Scientist: The target is a glutaredoxin family protein from a Gammaproteobacteria bacterium: MIEFKVYSRSGCHLCEDLLQQLYALQQTHDFSVTEVDVDLSPQLIRRYGSQVPVVTCGDEQICHYFLDQAAILNKLVV

The starting antibody Fv, numbered sequentially along each chain, is: VH: QVQLVQSGAEVKKPGASVKVSCKAFGYTFTVGLIHWVRQAPGQGLEWVGWIDHDDGKTRYAQKFQGRVTMTRDTSISTAYMELSRLRSDDTAVYYCARMDDIDYMAFESWGQGTMVTVSS VL: DIQMTQSPSSVSASVGDRVTIACQASQYVSKSLNWYQQRPGKAPQLLIYKASNLQSGVPSRFSGSGSGTDFTLTINSLQPEDFATYYCQQAYTEVSTFGGGTKLEIK

In silico complex, binder last:
């Protein structure tokens, strides 16, 4: 099962919108989502803080700010 | 305060291309999105697309796919929009716009507009 | 692309009147809807963001409401400077879209 990580923070409007769309997509596609609060680590704040929400698969950044549905679905192609 | 200053009016023939510039003052042009919006005479606002000036990623309205190219030069805080194979119905004022607070994705700052006239 | 439908396309009103402008999205957009005011010959100006939040410097006679697909802009006690064209804009997806506009004219 492919895992997507979403780097986010509390009170982030873009994060809420992206996650809502990603979870809706999950209802019809098989993947897992792990939310990562960037404010838990100074390292994460420096790397992602101005870019949240950031979606990654492994080490690859898939999209940020807005969900890129095509890029998500392309990761699911066998 | 962010100020966006656009290049001057252009008159073009059908089939030509136009490149409009948008220079930002009052912040470093390295984070966030620059949007392009056009308005034909007497008509409403039409979103053309955006460029992420951090990494150069773009998204275009489907209507403009294949005809529009957005670029940026972060060293001079300038974004560009090029529209090719111009038609008379591309006659419009072209605006650049930016949100000062990225989380809201609302266009707080607008350029003054660039009139592009395509005449046969 | 998400289509935005504004109504009415134009409205005539008098100073002091209350006016309501509607905006309907073809798909769910949460509260990610913005309102702009445009006076003739000028660039648009942000009026309301995130459905209901007034931009700095906007008079309190303006208010916005709605969520999901149905949104309204209300202007209480119209002033002479409010006669302009108003646009909604969804910012929910990476491809943004505007409504067709509502022209507010003095009666």
């Amino acid at each position: 099962m492919i895992e997507f990580k979403v780097y986010s923070r509390s009170g982030c409007h873009l994060c809420e919108d992206l996650l809502q769309q990603l979870y809706a997509l999950q209802q019809t596609h098989d993947f897992s989502v792990t939310e990562v609060d960037v404010d838990l680590s100074p390292q994460l704040i420096r790397r992602y803080g101005s870019q949240v929400p950031v979606v990654t698969c492994g080490d690859e950044q898939i999209c940020h700010y807005f969900l890129d549905q095509a890029a998500i679905l392309n990761k699911l192609v066998v | 305060q962010v100020q966006l200053v656009q290049s001057g009016a252009e008159v073009k023939k059908p089939g030509a291309s136009v490149k409009v510039s948008c220079k930002a003052f009052g912040y470093t042009f390295t984070v966030g999105l620059i949007h392009w919006v056009r308005q034909a005479p007497g008509q409403g606002l039409e979103w053309v697309g955006w460029i992420d000036h951090d990494d150069g990623k773009t998204r275009y309205a489907q209507k403009f796919q294949g005809r529009v190219t957005m670029t940026r030069d972060t060293s001079i805080s300038t974004a560009y929009m090029e529209l090719s194979r111009l038609r008379s119905d591309d006659t419009a004022v072209y605006y650049c716009a930016r949100m000062d607070d990225i989380d809201y994705m609302a266009f707080e700052s607008w350029g003054q507009g660039t009139m592009v006239t395509v005449s046969s | 692309d998400i289509q935005m439908t504004q109504s009415p396309s134009s409205v005539s009103a008098s100073v002091g009147d209350r006016v309501t402008i509607a905006c309907q999205a073809s798909q769910y957009v949460s509260k990610s809807l913005n309102w702009y005011q445009q006076r003739p010959g000028k660039a648009p100006q942000l009026l309301i963001y995130k459905a209901s939040n007034l931009q700095s410097g906007v008079p309190s006679r303006f208010s916005g409401s709605g969520s999901g697909t149905d949104f309204t802009l209300t202007i209480n006690s119209l002033q002479p400077e409010d006669f302009a064209t108003y646009y909604c804009q969804q910012a929910y997806t990476e491809v943004s879209t505007f409504g067709g506009g509502t022209k507010l004219e003095i009666k």

Where do they meet?

Colleague: The heavy chain reaches target Cys12 to Leu14, Gln51, and a stretch containing His64, Tyr65, Phe66 and Asp68. The light chain mainly faces a helix bearing target His13, Glu16, Asp17, Gln20 and Gln21. These structures and all effects on binding are computed, not measured.

Scientist: What does the first step, heavy R59Y, do?

Colleague: It is predicted to be severely damaging. Heavy Arg59 forms a salt bridge with target Asp68, which neutral tyrosine cannot replace. That may be the cause, although the variant has no reliable pose.

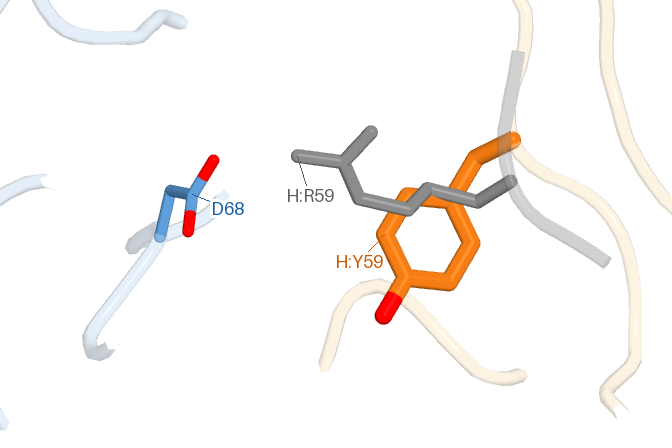
Heavy R59Y beside target Asp68, with the old side chain gray, the new one orange and the target blue. These views use one predicted model apiece and draw its polar contacts as dashes; the discussion ignores those that don't recur across predictions.

Scientist: And heavy D52L with light S32G?

Colleague: The pair is predicted to be very damaging. Heavy Asp52 hydrogen-bonds to target His64, and light Ser32 to target His13 and Asp17. Neither replacement has a side chain capable of that, but their placement is uncertain and the blame cannot be divided.

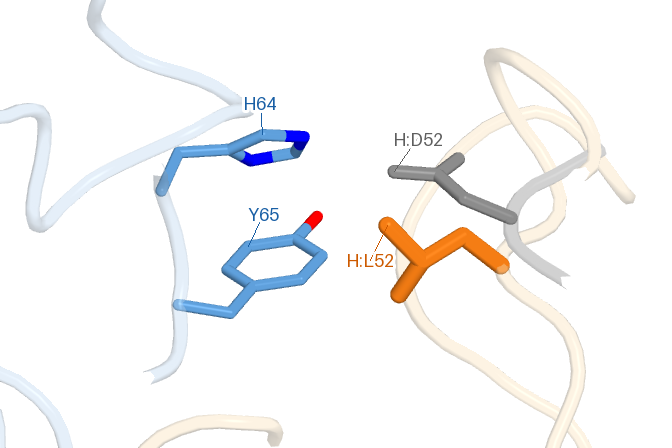
Heavy D52L near target His64 and Tyr65.

Scientist: What about light Y92I?

Colleague: Strongly damaging, by the prediction. Light Tyr92 rests against target Asp17 and Gln21 and hydrogen-bonds to Gln20, while its backbone bonds to Gln21. Isoleucine's contacts are unresolved; it plausibly lacks the reach and polarity this helix calls for.

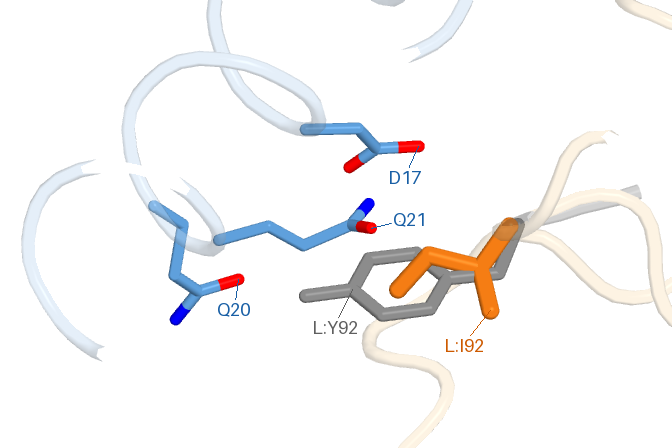
Light Y92I, overlaid on the earlier design's pose, with target Asp17, Gln20 and Gln21.

Scientist: How does heavy G32F fare?

Colleague: It is predicted to be highly damaging. Heavy Gly32 only grazes target Tyr65. There may be no room for a ring, or the loop may need glycine's flexibility; no dependable structure emerges to settle it.

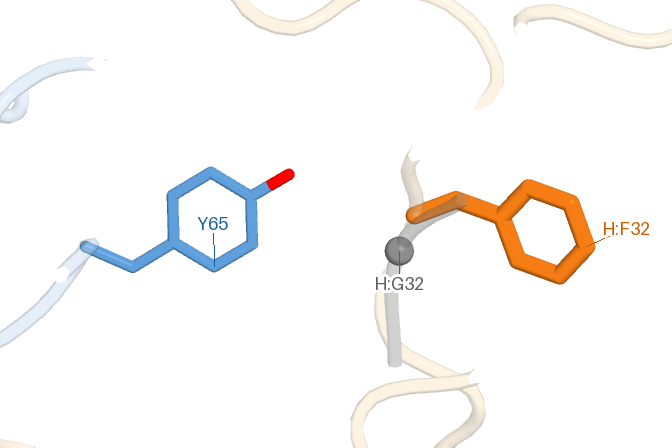
Heavy G32F beside target Tyr65.

Scientist: And light Y92G?

Colleague: This step is also predicted to be severely damaging. Glycine removes the ring lying against target Asp17 and Gln21. The complex cannot be modelled with confidence, but backbone alone seems insufficient here.

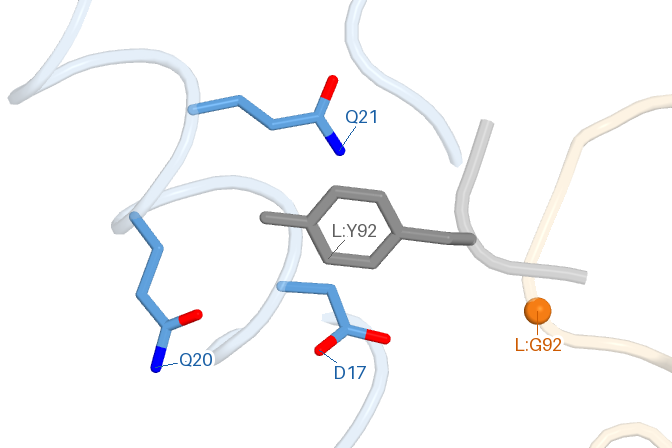
Light Y92G facing target Asp17, Gln20 and Gln21.

Scientist: What happens with heavy V31L plus heavy G32Y?

Colleague: Together they are predicted to be very damaging. Both original residues brush target Tyr65, and heavy Val31 also brushes target Ser50. The new arrangement is unclear. A ring at heavy position 32 is suspect, given G32F, but leucine may contribute.

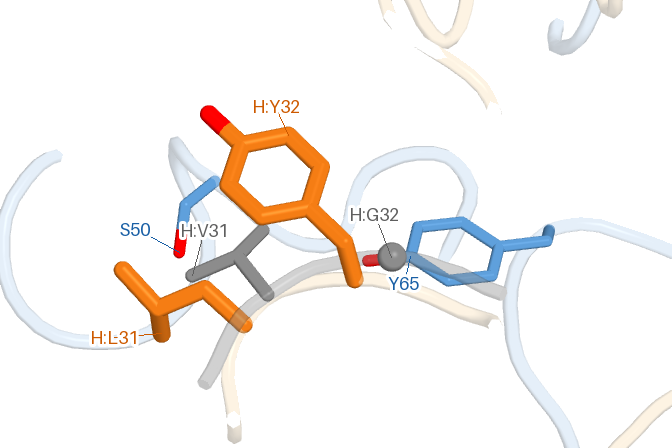
Heavy V31L and G32Y near target Ser50 and Tyr65.

Scientist: What of heavy L33I?

Colleague: It is predicted to be damaging, though less drastically. Heavy Leu33 leans on target Tyr65. Isoleucine branches nearer the backbone and may fit less well, but there is no trustworthy pose to show it. The start remains the best design so far.

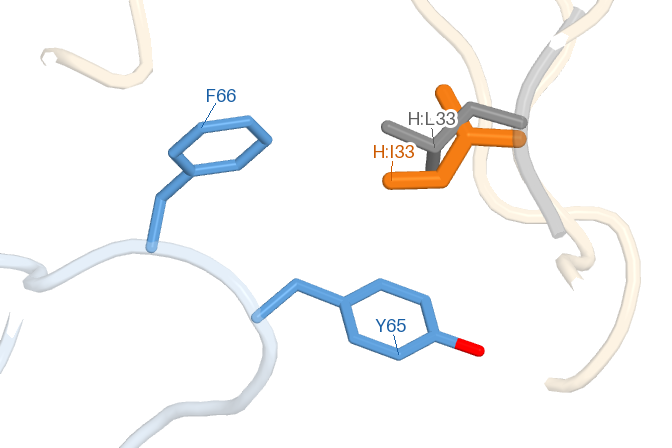
Heavy L33I beside target Tyr65 and Phe66.

Scientist: And heavy D103Q?

Colleague: That is predicted to be tolerated, with essentially no change, and is not kept. Heavy Asp103 contacts target Cys12 and His13 and hydrogen-bonds to the backbone of His13 and Leu14. Glutamine retains only the Cys12 contact. Light Lys50 replaces light Ser32 in bonding to target His13, but the contacts do not explain why the losses cost so little.

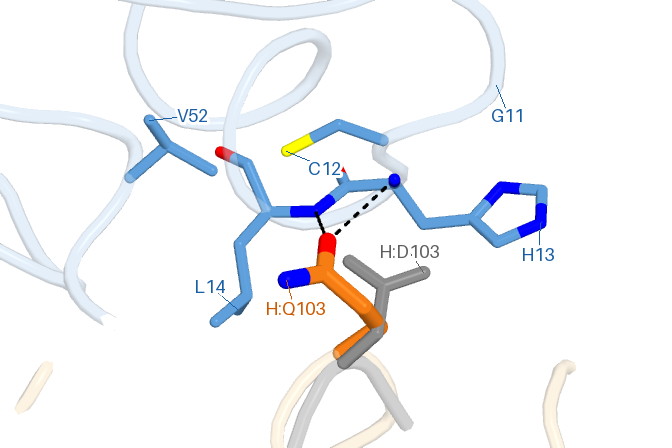
Heavy D103Q among target Gly11, Cys12, His13, Leu14 and Val52.

Scientist: How about heavy D52R?

Colleague: This mutation is predicted to be advantageous and is carried forward. Like aspartate, arginine hydrogen-bonds to target His64, but it also bonds to that residue's backbone and lies against His64 and Tyr65. Heavy Gly32 gains a backbone hydrogen bond to target Tyr65, and heavy Asp54 a bond to target His64. The longer side chain appears to seat this whole patch better.

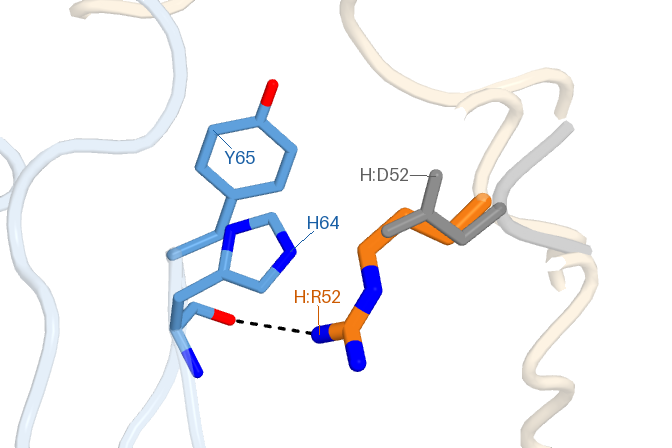
Heavy D52R with target His64 and Tyr65.

Scientist: What does heavy G32F do on that background?

Colleague: Again it is predicted to be severely damaging. Heavy Gly32 now bonds through its backbone to target Tyr65, and a bulky ring probably disturbs that close approach, though the variant cannot be placed reliably.

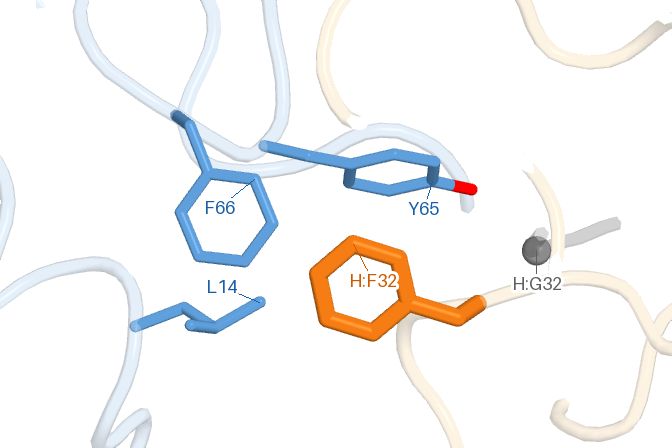
Heavy G32F near target Leu14, Tyr65 and Phe66.

Scientist: And light S30R?

Colleague: It is predicted to be strongly advantageous, and joins heavy Arg52 in the best design so far. Serine hydrogen-bonds to target Gln20. Arginine instead forms salt bridges with target Glu16 and Asp17, rests against Glu16, and bonds to the side chain and backbone of His13. Matching two acids with a positive charge likely outweighs the accompanying loss of light Tyr92's bond to target Gln20.

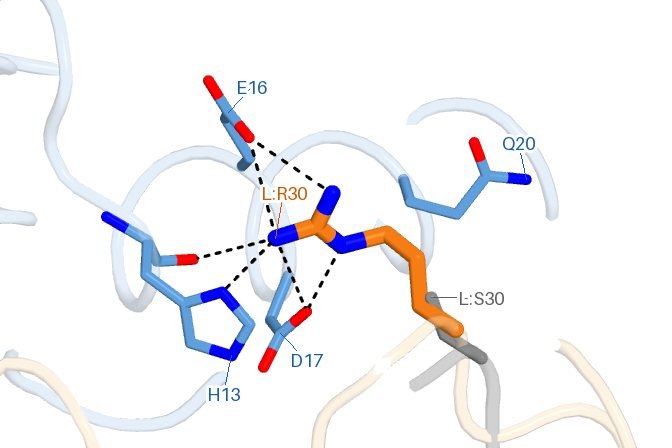
Light S30R facing target His13, Glu16, Asp17 and Gln20.

Scientist: What comes of light Y92L?

Colleague: A highly damaging effect is predicted. Light Tyr92 still covers target Asp17 and Gln21 and keeps its backbone bond to Gln21; leucine yields no credible pose. Since the bond to target Gln20 is already gone, the ring itself probably matters.

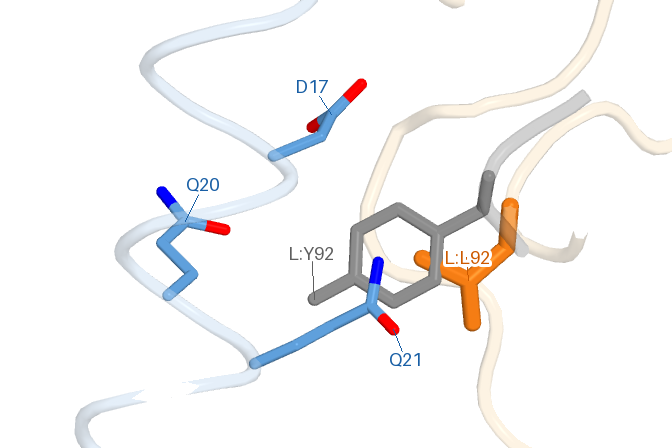
Light Y92L beside target Asp17, Gln20 and Gln21.

Scientist: And heavy R52L with light T93V?

Colleague: That step is predicted to be damaging. Heavy Leu52 still touches target His64 and Tyr65 but loses arginine's hydrogen bonds, and heavy Leu33 loses its contact with Tyr65. Light position 93 only skims target Gln21 and Phe66 either way. The heavy mutation is the likelier cause, though it is not isolated.

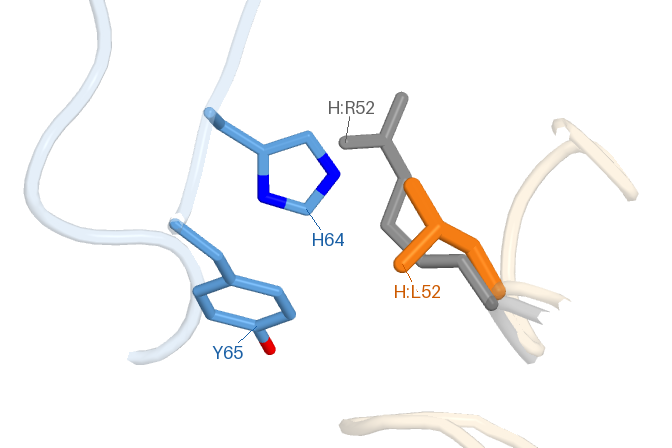
Heavy R52L near target His64 and Tyr65.

Scientist: How does heavy D54L fare?

Colleague: It is predicted to be very damaging. Aspartate hydrogen-bonds to target Gln51 and His64, whereas leucine merely sits against Gln51. Nonpolar contact seems a poor substitute between these polar partners.

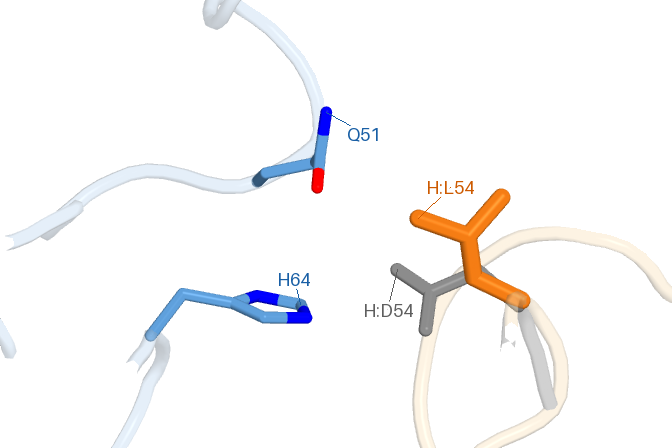
Heavy D54L with target Gln51 and His64.

Scientist: What about heavy Y104S with heavy M105V?

Colleague: The combination is predicted to be advantageous, and both are kept. Heavy position 104 has no stable target contact before or after. Heavy Met105 touches target Leu14, Tyr65 and Phe66, while valine touches His13 and Leu14. Heavy Leu33 takes over contact with target Phe66 from heavy Trp50, and heavy Ile102 gains target Leu14. Smaller residues may let the loop settle better, but neither mutation can be credited alone.

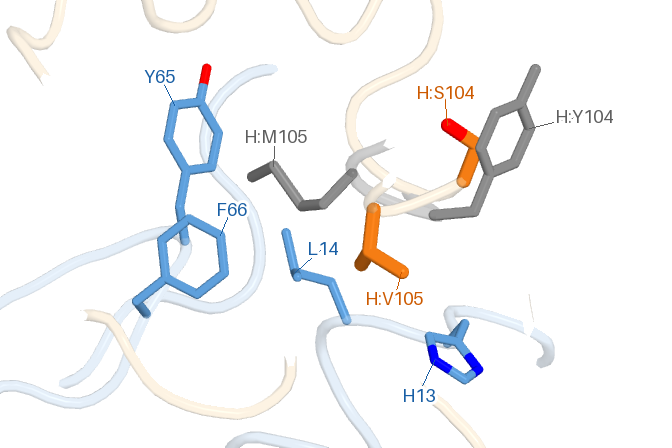
Heavy M105V and Y104S with target His13, Leu14, Tyr65 and Phe66.

Scientist: And light R30Y?

Colleague: Severely damaging, according to the prediction. Tyrosine trades arginine's salt bridges and hydrogen bonds for contact with target Gln20. Heavy Asp103 also loses its hold on target His13 and Leu14, although heavy Trp50 regains target Phe66. Size apparently cannot stand in for charge.

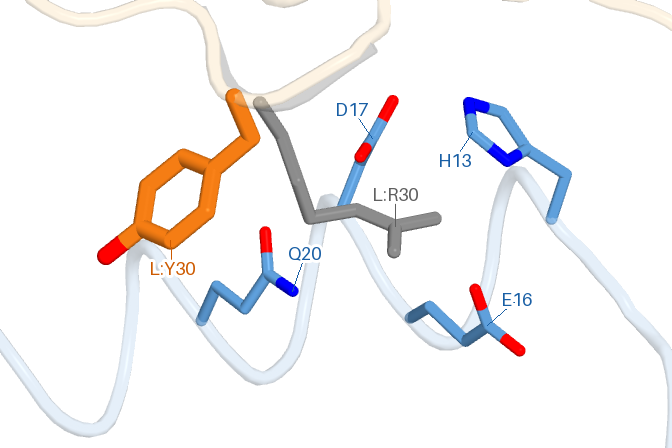
Light R30Y near target His13, Glu16, Asp17 and Gln20.

Scientist: What do heavy R52D and light R30S do together?

Colleague: Restoring these starting residues is predicted to be strongly damaging. The arginines' networks shrink to hydrogen bonds with target His64 and Gln20, respectively. Heavy Asp54 loses its bond to target His64, heavy Ile102 its contact with target Leu14, and heavy Asp103 its contact with target Cys12. The arginines may therefore help position other residues too.

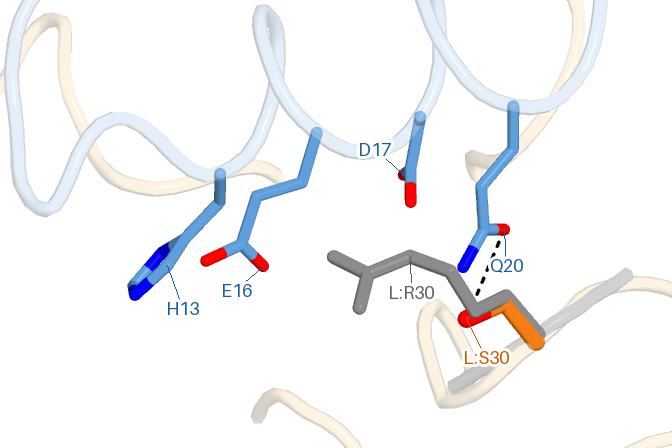
Light R30S beside target His13, Glu16, Asp17 and Gln20.

Scientist: Which design is best overall?

Colleague: The one carrying heavy D52R, Y104S and M105V with light S30R, predicted to be far better than the start: VH: QVQLVQSGAEVKKPGASVKVSCKAFGYTFTVGLIHWVRQAPGQGLEWVGWIRHDDGKTRYAQKFQGRVTMTRDTSISTAYMELSRLRSDDTAVYYCARMDDIDSVAFESWGQGTMVTVSS VL: DIQMTQSPSSVSASVGDRVTIACQASQYVRKSLNWYQQRPGKAPQLLIYKASNLQSGVPSRFSGSGSGTDFTLTINSLQPEDFATYYCQQAYTEVSTFGGGTKLEIK

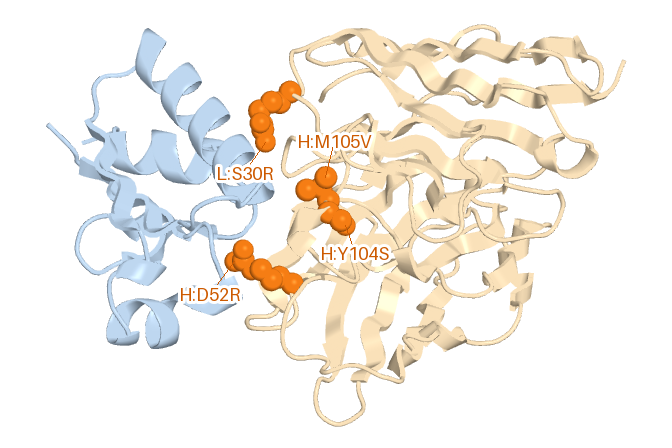
The final complex, with the target pale blue, the binder pale orange and side chains differing from the start as orange spheres.

Scientist: So what does this target want from a binder?

Colleague: The predictions favor arginine opposite its acids: light Arg30 at target Glu16 and Asp17, and heavy Arg59 at target Asp68. Around target His64 they favor hydrogen bonding, from a long arginine at heavy 52 and an aspartate at heavy 54 that also reaches target Gln51.

For packing, they prefer light Tyr92 against the helix, heavy Leu33 on target Tyr65 and Phe66, and heavy Ile102 and Val105 on target Leu14, with the valine assessed only alongside heavy Ser104. Heavy 103 accepts aspartate or glutamine.

They argue against rings in place of heavy Gly32, isoleucine at heavy 33, glycine or aliphatic residues at light 92, leucine at heavy 54, and tyrosine in place of either salt-bridging arginine.